The binder covers a surface of transcription elongation factor GreA that runs from the face of a helix, across loops bearing proline, leucine and charged residues, to a group of strands. The binder is a helical minibinder of 77 residues. All structures and binding effects here are computed, not measured, and may be mistaken.

Target sequence: MKKVQLTNEGLKKLEKELVELTDGKRAKAIQRLHNARAMGDLSENSEYSAAKEDLAFIEGRIQEIEELLKNVEVIQNNNQSNKITLGSRLTVEANKIQDNLQIVGEYEADPLNKKLSAKSPIGSALLGKKVGDIIEVAVPAGKIKYKILEIK

Starting binder: MTVREYVAALRRRLERYERSEAFIEEGRELHYYIEGAWLAARVRGSKELEREVARLYRRYERIVERKRRRRRIRRNQ

Predicted structure:
Amino acid sequence: MKKVQLTNEGLKKLEKELVELTDGKRAKAIQRLHNARAMGDLSENSEYSAAKEDLAFIEGRIQEIEELLKNVEVIQNNNQSNKITLGSRLTVEANKIQDNLQIVGEYEADPLNKKLSAKSPIGSALLGKKVGDIIEVAVPAGKIKYKILEIK
Amino acid sequence: MTVREYVAALRRRLERYERSEAFIEEGRELHYYIEGAWLAARVRGSKELEREVARLYRRYERIVERKRRRRRIRRNQ
């Protein structure tokens, strides 16, 4: 598996999720499966099928997180940098509207919470830029010009 | 093409992705297109379009989660 770039925050979130899965959700899913099995009607039992699916999802997610953690490269956010890097928080302006964005790794991307992947068109265009720079990002409905107002 | 027309086209593309056997990597481009539509809606100041695109993104997340579950079931059989 190729190295996966994460912020320190992203790493902590994955570690927390792994603990929640291993220390709580897996045991609960195993109990649900045992309860469905104990009812004695396994062959066409929709609850047994649902319990089996839930356990498979939990175990698969645990395995996925464990593989990610084995191959993670944590990128430090240097708040004193004058250039945008992975983990940077910044203020941009487009069409007189200001937004606060954070550039994050692909597994941390959440556009609705203004966390944009460094590999996305806007994220990649912002990497390496500094305050005062203007970038142009192609989006499906045209182009957007962003001016970088602040790197936090 | 307007941002509204683009959002409608994205919805149709998302529906095709949902019905397909394509997995998460093959749908990553849709994530970036939805991100672009959200940014475009923000820049135009249209809260209606922002909400509509947010609904598309949540649908995308559910589709990806459903596909991830199918993948795990196959591996565990």
């Amino acid at each position: 598996m190729k190295k996966v770039q994460l912020t320190n925050e992203g790493l902590k979130k994955l570690e927390k999720e792994l603990v929640e899965l291993t220390d709580g959700k897996r045991a609960k899913a195993i109990q649900r499966l045992h309860n469905a099995r104990a009812m004695g009607d396994l062959s066409e039992n929709s609850e047994y099928s649902a319990a089996k699916e839930d356990l498979a999802f939990i175990e698969g997610r645990i395995q996925e997180i464990e593989e990610l953690l084995k191959n993670v490269e944590v990128i430090q956010n240097n708040n004193q940098s004058n250039k945008i890097t992975l983990g940077s928080r910044l203020t941009v302006e487009a069409n007189k509207i200001q937004d606060n964005l954070q550039i994050v790794g692909e597994y941390e991307a959440d556009p609705l919470n203004k966390k944009l992947s460094a590999k996305s068109p806007i994220g990649s265009a912002l990497l390496g830029k500094k305050v005062g720079d203007i970038i142009e990002v192609a989006v499906p409905a045209g182009k957007i010009k962003y001016k970088i107002l602040e790197i936090k | 093409m307007t941002v509204r027309e683009y959002v409608a086209a994205l919805r149709r593309r998302l529906e095709r992705y949902e019905r397909s056997e394509a997995f998460i990597e093959e749908g990553r481009e849709l994530h970036y297109y939805i991100e672009g539509a959200w940014l475009a809606a923000r820049v135009r100041g249209s809260k209606e379009l922002e909400r509509e695109v947010a609904r598309l993104y949540r649908r995308y997340e559910r589709i990806v989660e459903r596909k991830r579950r199918r993948r795990r079931i196959r591996r565990n059989q």

## Tyrosine at 38

What does W38Y, a smaller aromatic ring in binder helix 2, do to the starting design? It is predicted to be neutral. The tryptophan rests against target K114, whereas the tyrosine meets target L112, apparently an even trade. The start remains the running best.

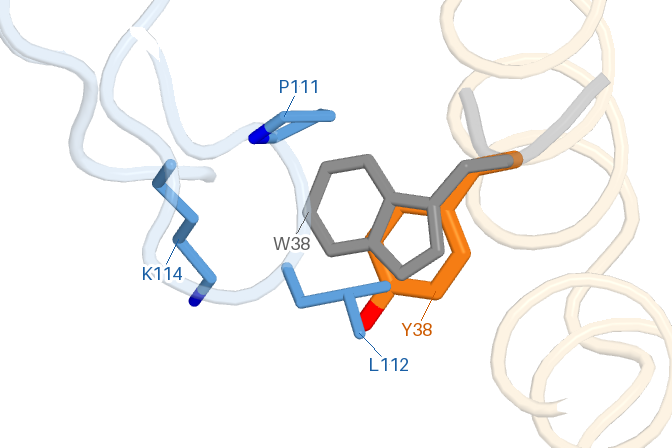
W38Y beside target P111, L112 and K114, with the old side chain gray, the new one orange and target residues blue. The close-ups each come from a single predicted structure, whose polar contacts are dashed; only those that persist from model to model count as bonds in the text.

## Leucine at 3

Does the extra carbon of V3L matter in helix 1? Computed binding holds level, so valine stays. Valine lies against target A141, while leucine only grazes P140 and A141. A new hydrogen bond from binder R44 to the target A141 backbone may compensate.

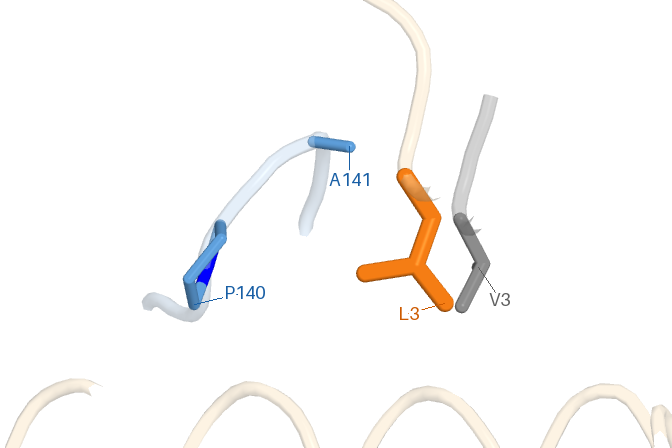
V3L with target P140 and A141.

## Serine at 43

How does the small, polar side chain of V43S fare in helix 2? The variant ranks about the same and is set aside. Serine gives up packing against target N95 and I144 but keeps the backbone hydrogen bond to N95, suggesting that the packing contributes little. Binder R72 also loses its hydrogen bond to the target G60 backbone.

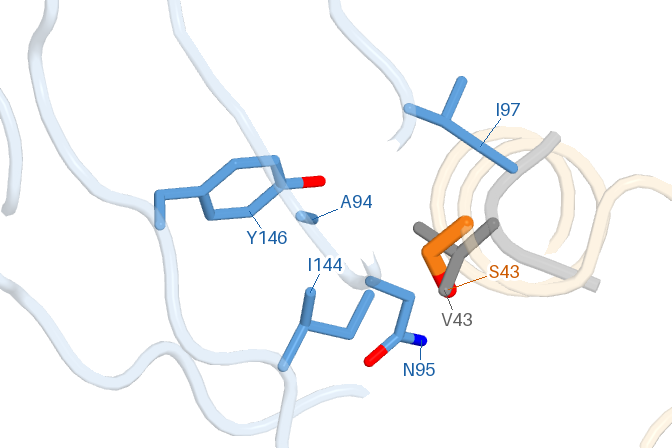
V43S among target A94, N95, I97, I144 and Y146.

## Histidine at 28

What follows from R28H in helix 2? Computed binding goes down, and arginine stays. It lies against target E106 and forms a salt bridge with it. The variant cannot be placed confidently, but histidine, shorter and usually uncharged, probably cannot sustain that pairing.

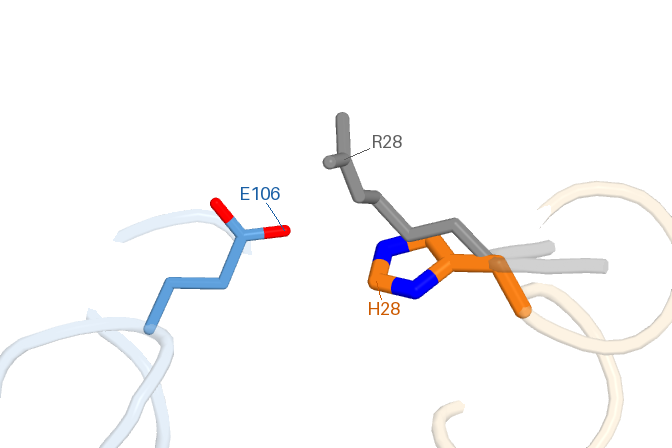
R28H with target E106.

## Phenylalanine at 54

What about adding a ring to helix 3 with A54F? This variant ranks worse and is dropped. Alanine already touches target L112, so there may be no room for phenylalanine, though no reliable structure shows where the ring goes.

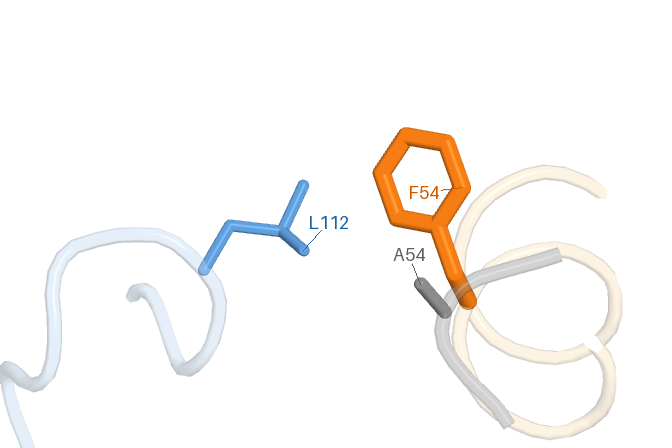
A54F next to target L112.

## Glutamate at 6

What happens when Y6E replaces a ring with an acid in helix 1? The variant is predicted to bind more tightly and becomes the running best. Glutamate keeps tyrosine's contact with target P140 and adds a hydrogen bond to the A141 backbone, a plausible source of the gain. Meanwhile, binder M1 reaches target P140, and binder R58 leaves target L112.

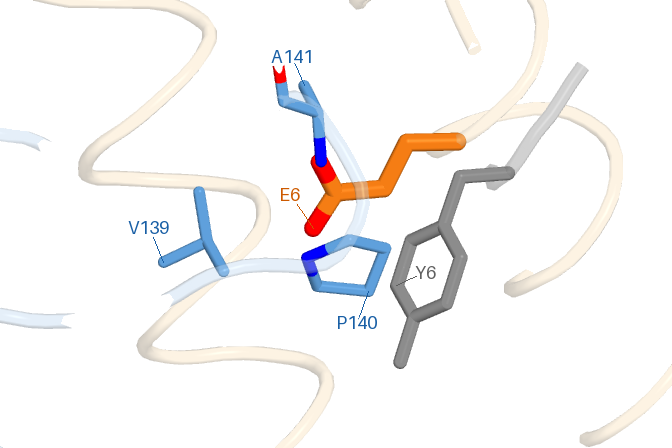
Y6E beside target V139, P140 and A141.

## Glutamate at 72

With Y6E carried forward, does reversing a charge in helix 3 through R72E matter? Computed binding is essentially unchanged, and the edit is not kept. Either side chain lies against target G60, so the sign of the charge seems unimportant here.

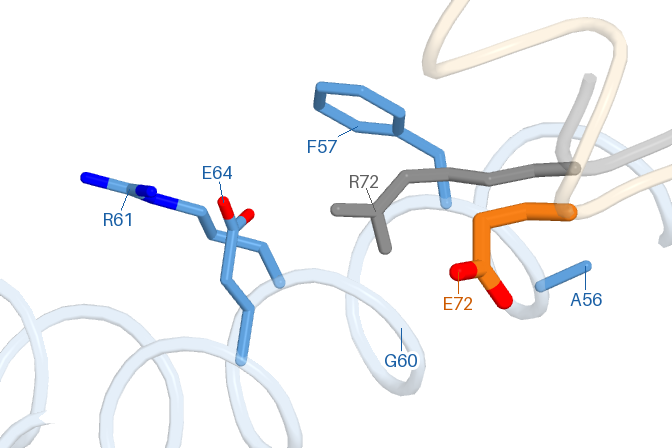
R72E with target A56, F57, G60, R61 and E64.

## Leucine at 1

How does the binder's first residue respond to M1L? The edit is predicted to be neutral, so methionine remains. Its contact with target P140 gives way to a faint touch on A141, while binder W38 picks up target L112. The chain's tip appears to carry little weight.

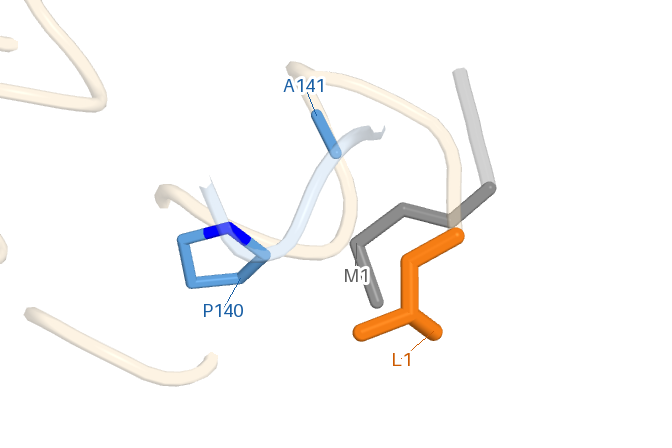
M1L near target P140 and A141.

## Lysine at 42

What comes of R42K, one positive residue for another in helix 2? The variant is predicted to bind more weakly and is discarded. Arginine touches target D99 and forms a salt bridge with it, despite the positive target K114 nearby. Lysine's placement is uncertain, but the result suggests that arginine's reach or broad hydrogen-bonding head matters beyond its charge.

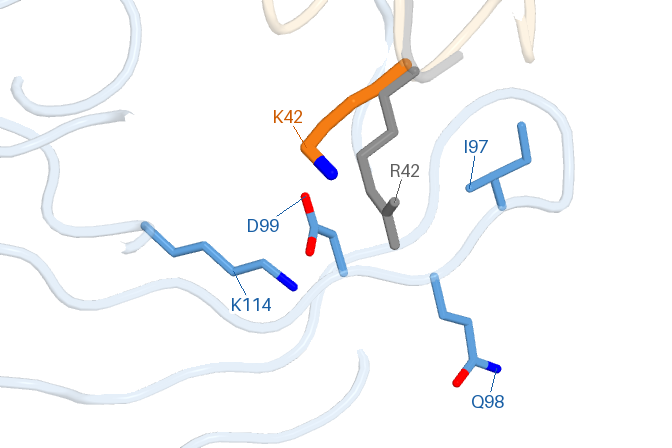
R42K among target I97, Q98, D99 and K114.

## Leucine at 35

What if E35L exchanges an acid for a hydrophobic residue in helix 2? Computed binding goes down sharply, and glutamate stays. It nestles against target P111 and L116 and hydrogen-bonds to S120. Leucine's side chain cannot make that bond and has a different shape, but without a dependable structure the cause remains open.

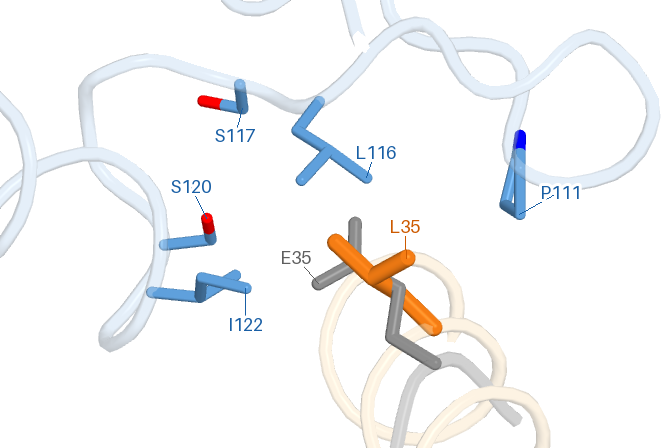
E35L with target P111, L116, S117, S120 and I122.

## Leucine at 72

And what if R72L makes a similar exchange, this time for a base in helix 3? Computed binding goes up sharply, giving a new running best. Where arginine meets only target G60, leucine fits against F57, G60 and R61. Glycine leaves a hollow on a helix surface, and covering it with a compact hydrophobic group may provide what neither arginine nor glutamate does.

Other contacts shift too. Binder R69 gains a salt bridge with target D54, and binder W38 and L39 reach target L112 and L116, respectively. Binder M1 and V43 lose their packing against target P140 and N95, and binder E6 loses its hydrogen bond to target A141.

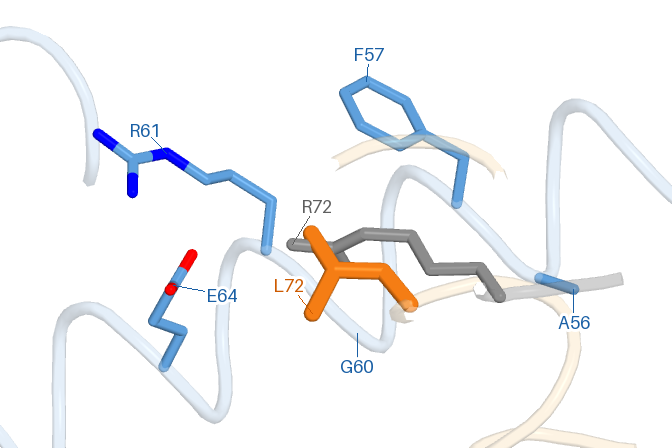
R72L with target A56, F57, G60, R61 and E64.

## Isoleucine at 35

On a binder carrying Y6E and R72L, where does E35I rank? It ranks about level with the running best and is not adopted. Isoleucine keeps the contact with target P111 but loses L116 and the S120 hydrogen bond. Binder W38 and L39 also let go of target L112 and L116. In possible compensation, binder E6 and R44 hydrogen-bond to the target A141 backbone, and binder R42 touches target I97.

The bond to target S120 therefore looks dispensable here. Leucine and isoleucine differ in branching and are tried on different backgrounds, and the contacts do not settle why their outcomes diverge.

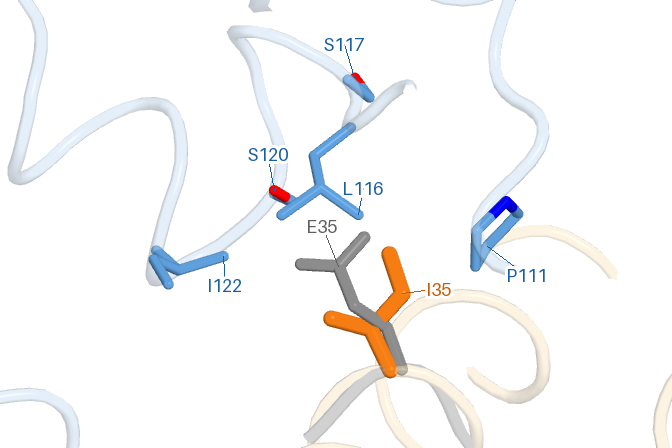
E35I with target P111, L116, S117, S120 and I122.

## Asparagine at 31

Does H31N, an amide in place of a ring in helix 2, change anything? Predicted binding hardly moves, so histidine stays. Both residues touch target P111, which may be all this position requires. Binder E35 gains target I122, binder L39 trades target L116 for Y146, and binder Y32 loses target K119.

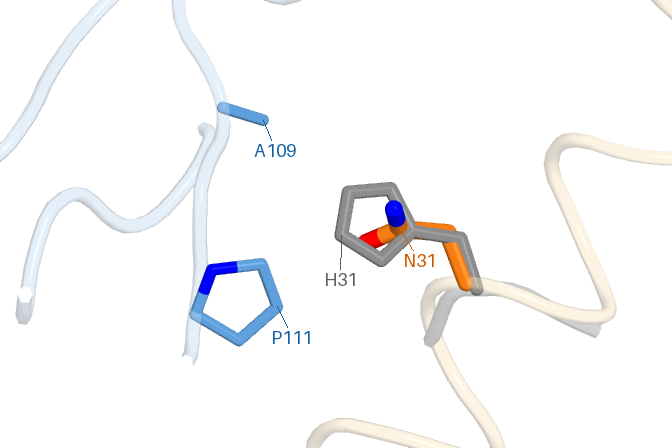
H31N beside target A109 and P111.

## Tyrosine at 38 again

What does W38Y do alongside Y6E and R72L? This time it is predicted to be beneficial, and it joins the running best. Tryptophan here contacts target P111, L112 and K114. Tyrosine keeps the first two, while binder R42 takes up packing against target K114. The smaller ring may let its neighbor settle, although that is only an inference. The same edit is neutral on the starting design, so its effect appears to depend on context.

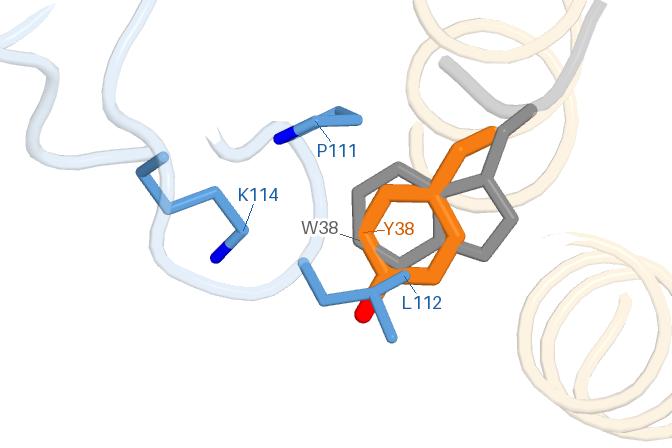
W38Y with target P111, L112 and K114.

## Leucine at 40

How does the added bulk of A40L play out in helix 2? The variant ranks much the same, and alanine is retained. Alanine touches target I144, while leucine spreads over V139, A141, G142 and I144. Binder H31 loses target P111, however, which may offset the broader contact.

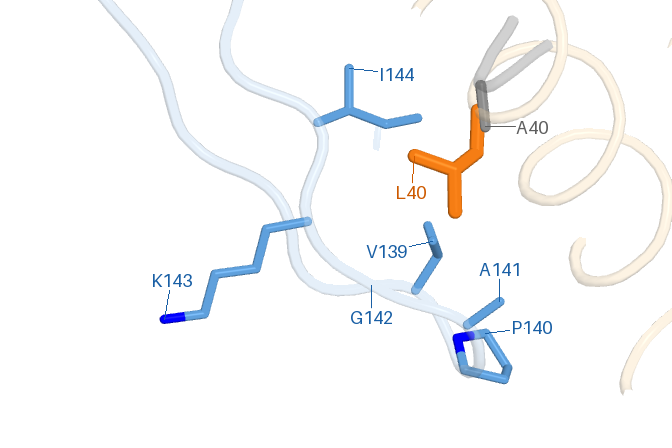
A40L beside target residues V139 through I144.

## Alanine at 43

What is the effect of trimming a helix 2 side chain with V43A? It is predicted to be neutral, leaving the running best unchanged. Valine sits against target A94 and I144 and makes a backbone hydrogen bond to N95. Alanine merely brushes these and target I97. As with serine, valine's bulk seems to add little.

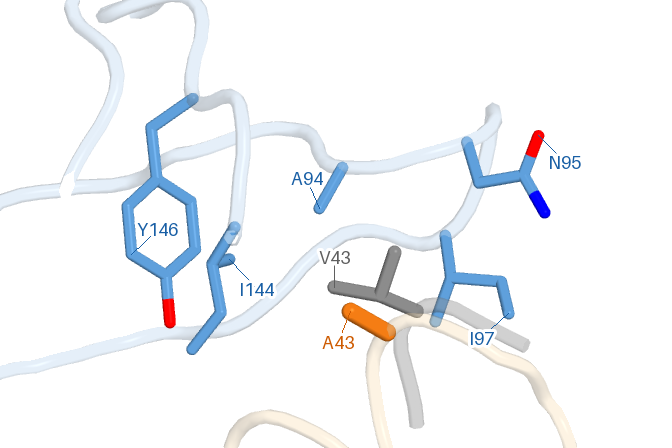
V43A among target A94, N95, I97, I144 and Y146.

## The design and its target

The best design overall carries Y6E, W38Y and R72L. It ranks far better than the start, and its interface is predicted with confidence.

Final binder: MTVREEVAALRRRLERYERSEAFIEEGRELHYYIEGAYLAARVRGSKELEREVARLYRRYERIVERKRRRRLIRRNQ

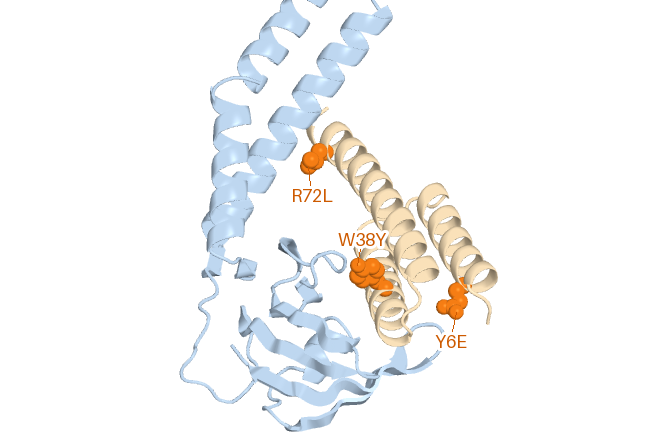
The whole final complex, with the target pale blue, the binder pale orange and the side chains changed by Y6E, W38Y and R72L as orange spheres.

The predictions favor an interface carried by binder helices 2 and 3. On helix 2, they favor arginines at 28 and 42, paired with target E106 and D99, and tyrosine at 38 against target P111 and L112 once the other two edits are present. Binder Y32 and E35 supply hydrogen bonds to target E106 and S120, although Y32 is never varied and isoleucine is tolerated at 35 alongside R72L.

On helix 3, the largest predicted gain comes from leucine at 72, covering the patch around target F57 and G60. It is flanked by salt bridges from binder R68 and R69 to target E64 and D54. Binder position 54, facing target L112, is better small. In helix 1, glutamate at 6 is favored when introduced, though it is absent from the final contacts.

Binder positions 1, 3, 31, 40 and 43 accept the edits tried with little predicted change. The edits to avoid, by these predictions, are histidine at 28, lysine at 42, phenylalanine at 54 and, above all, leucine at 35.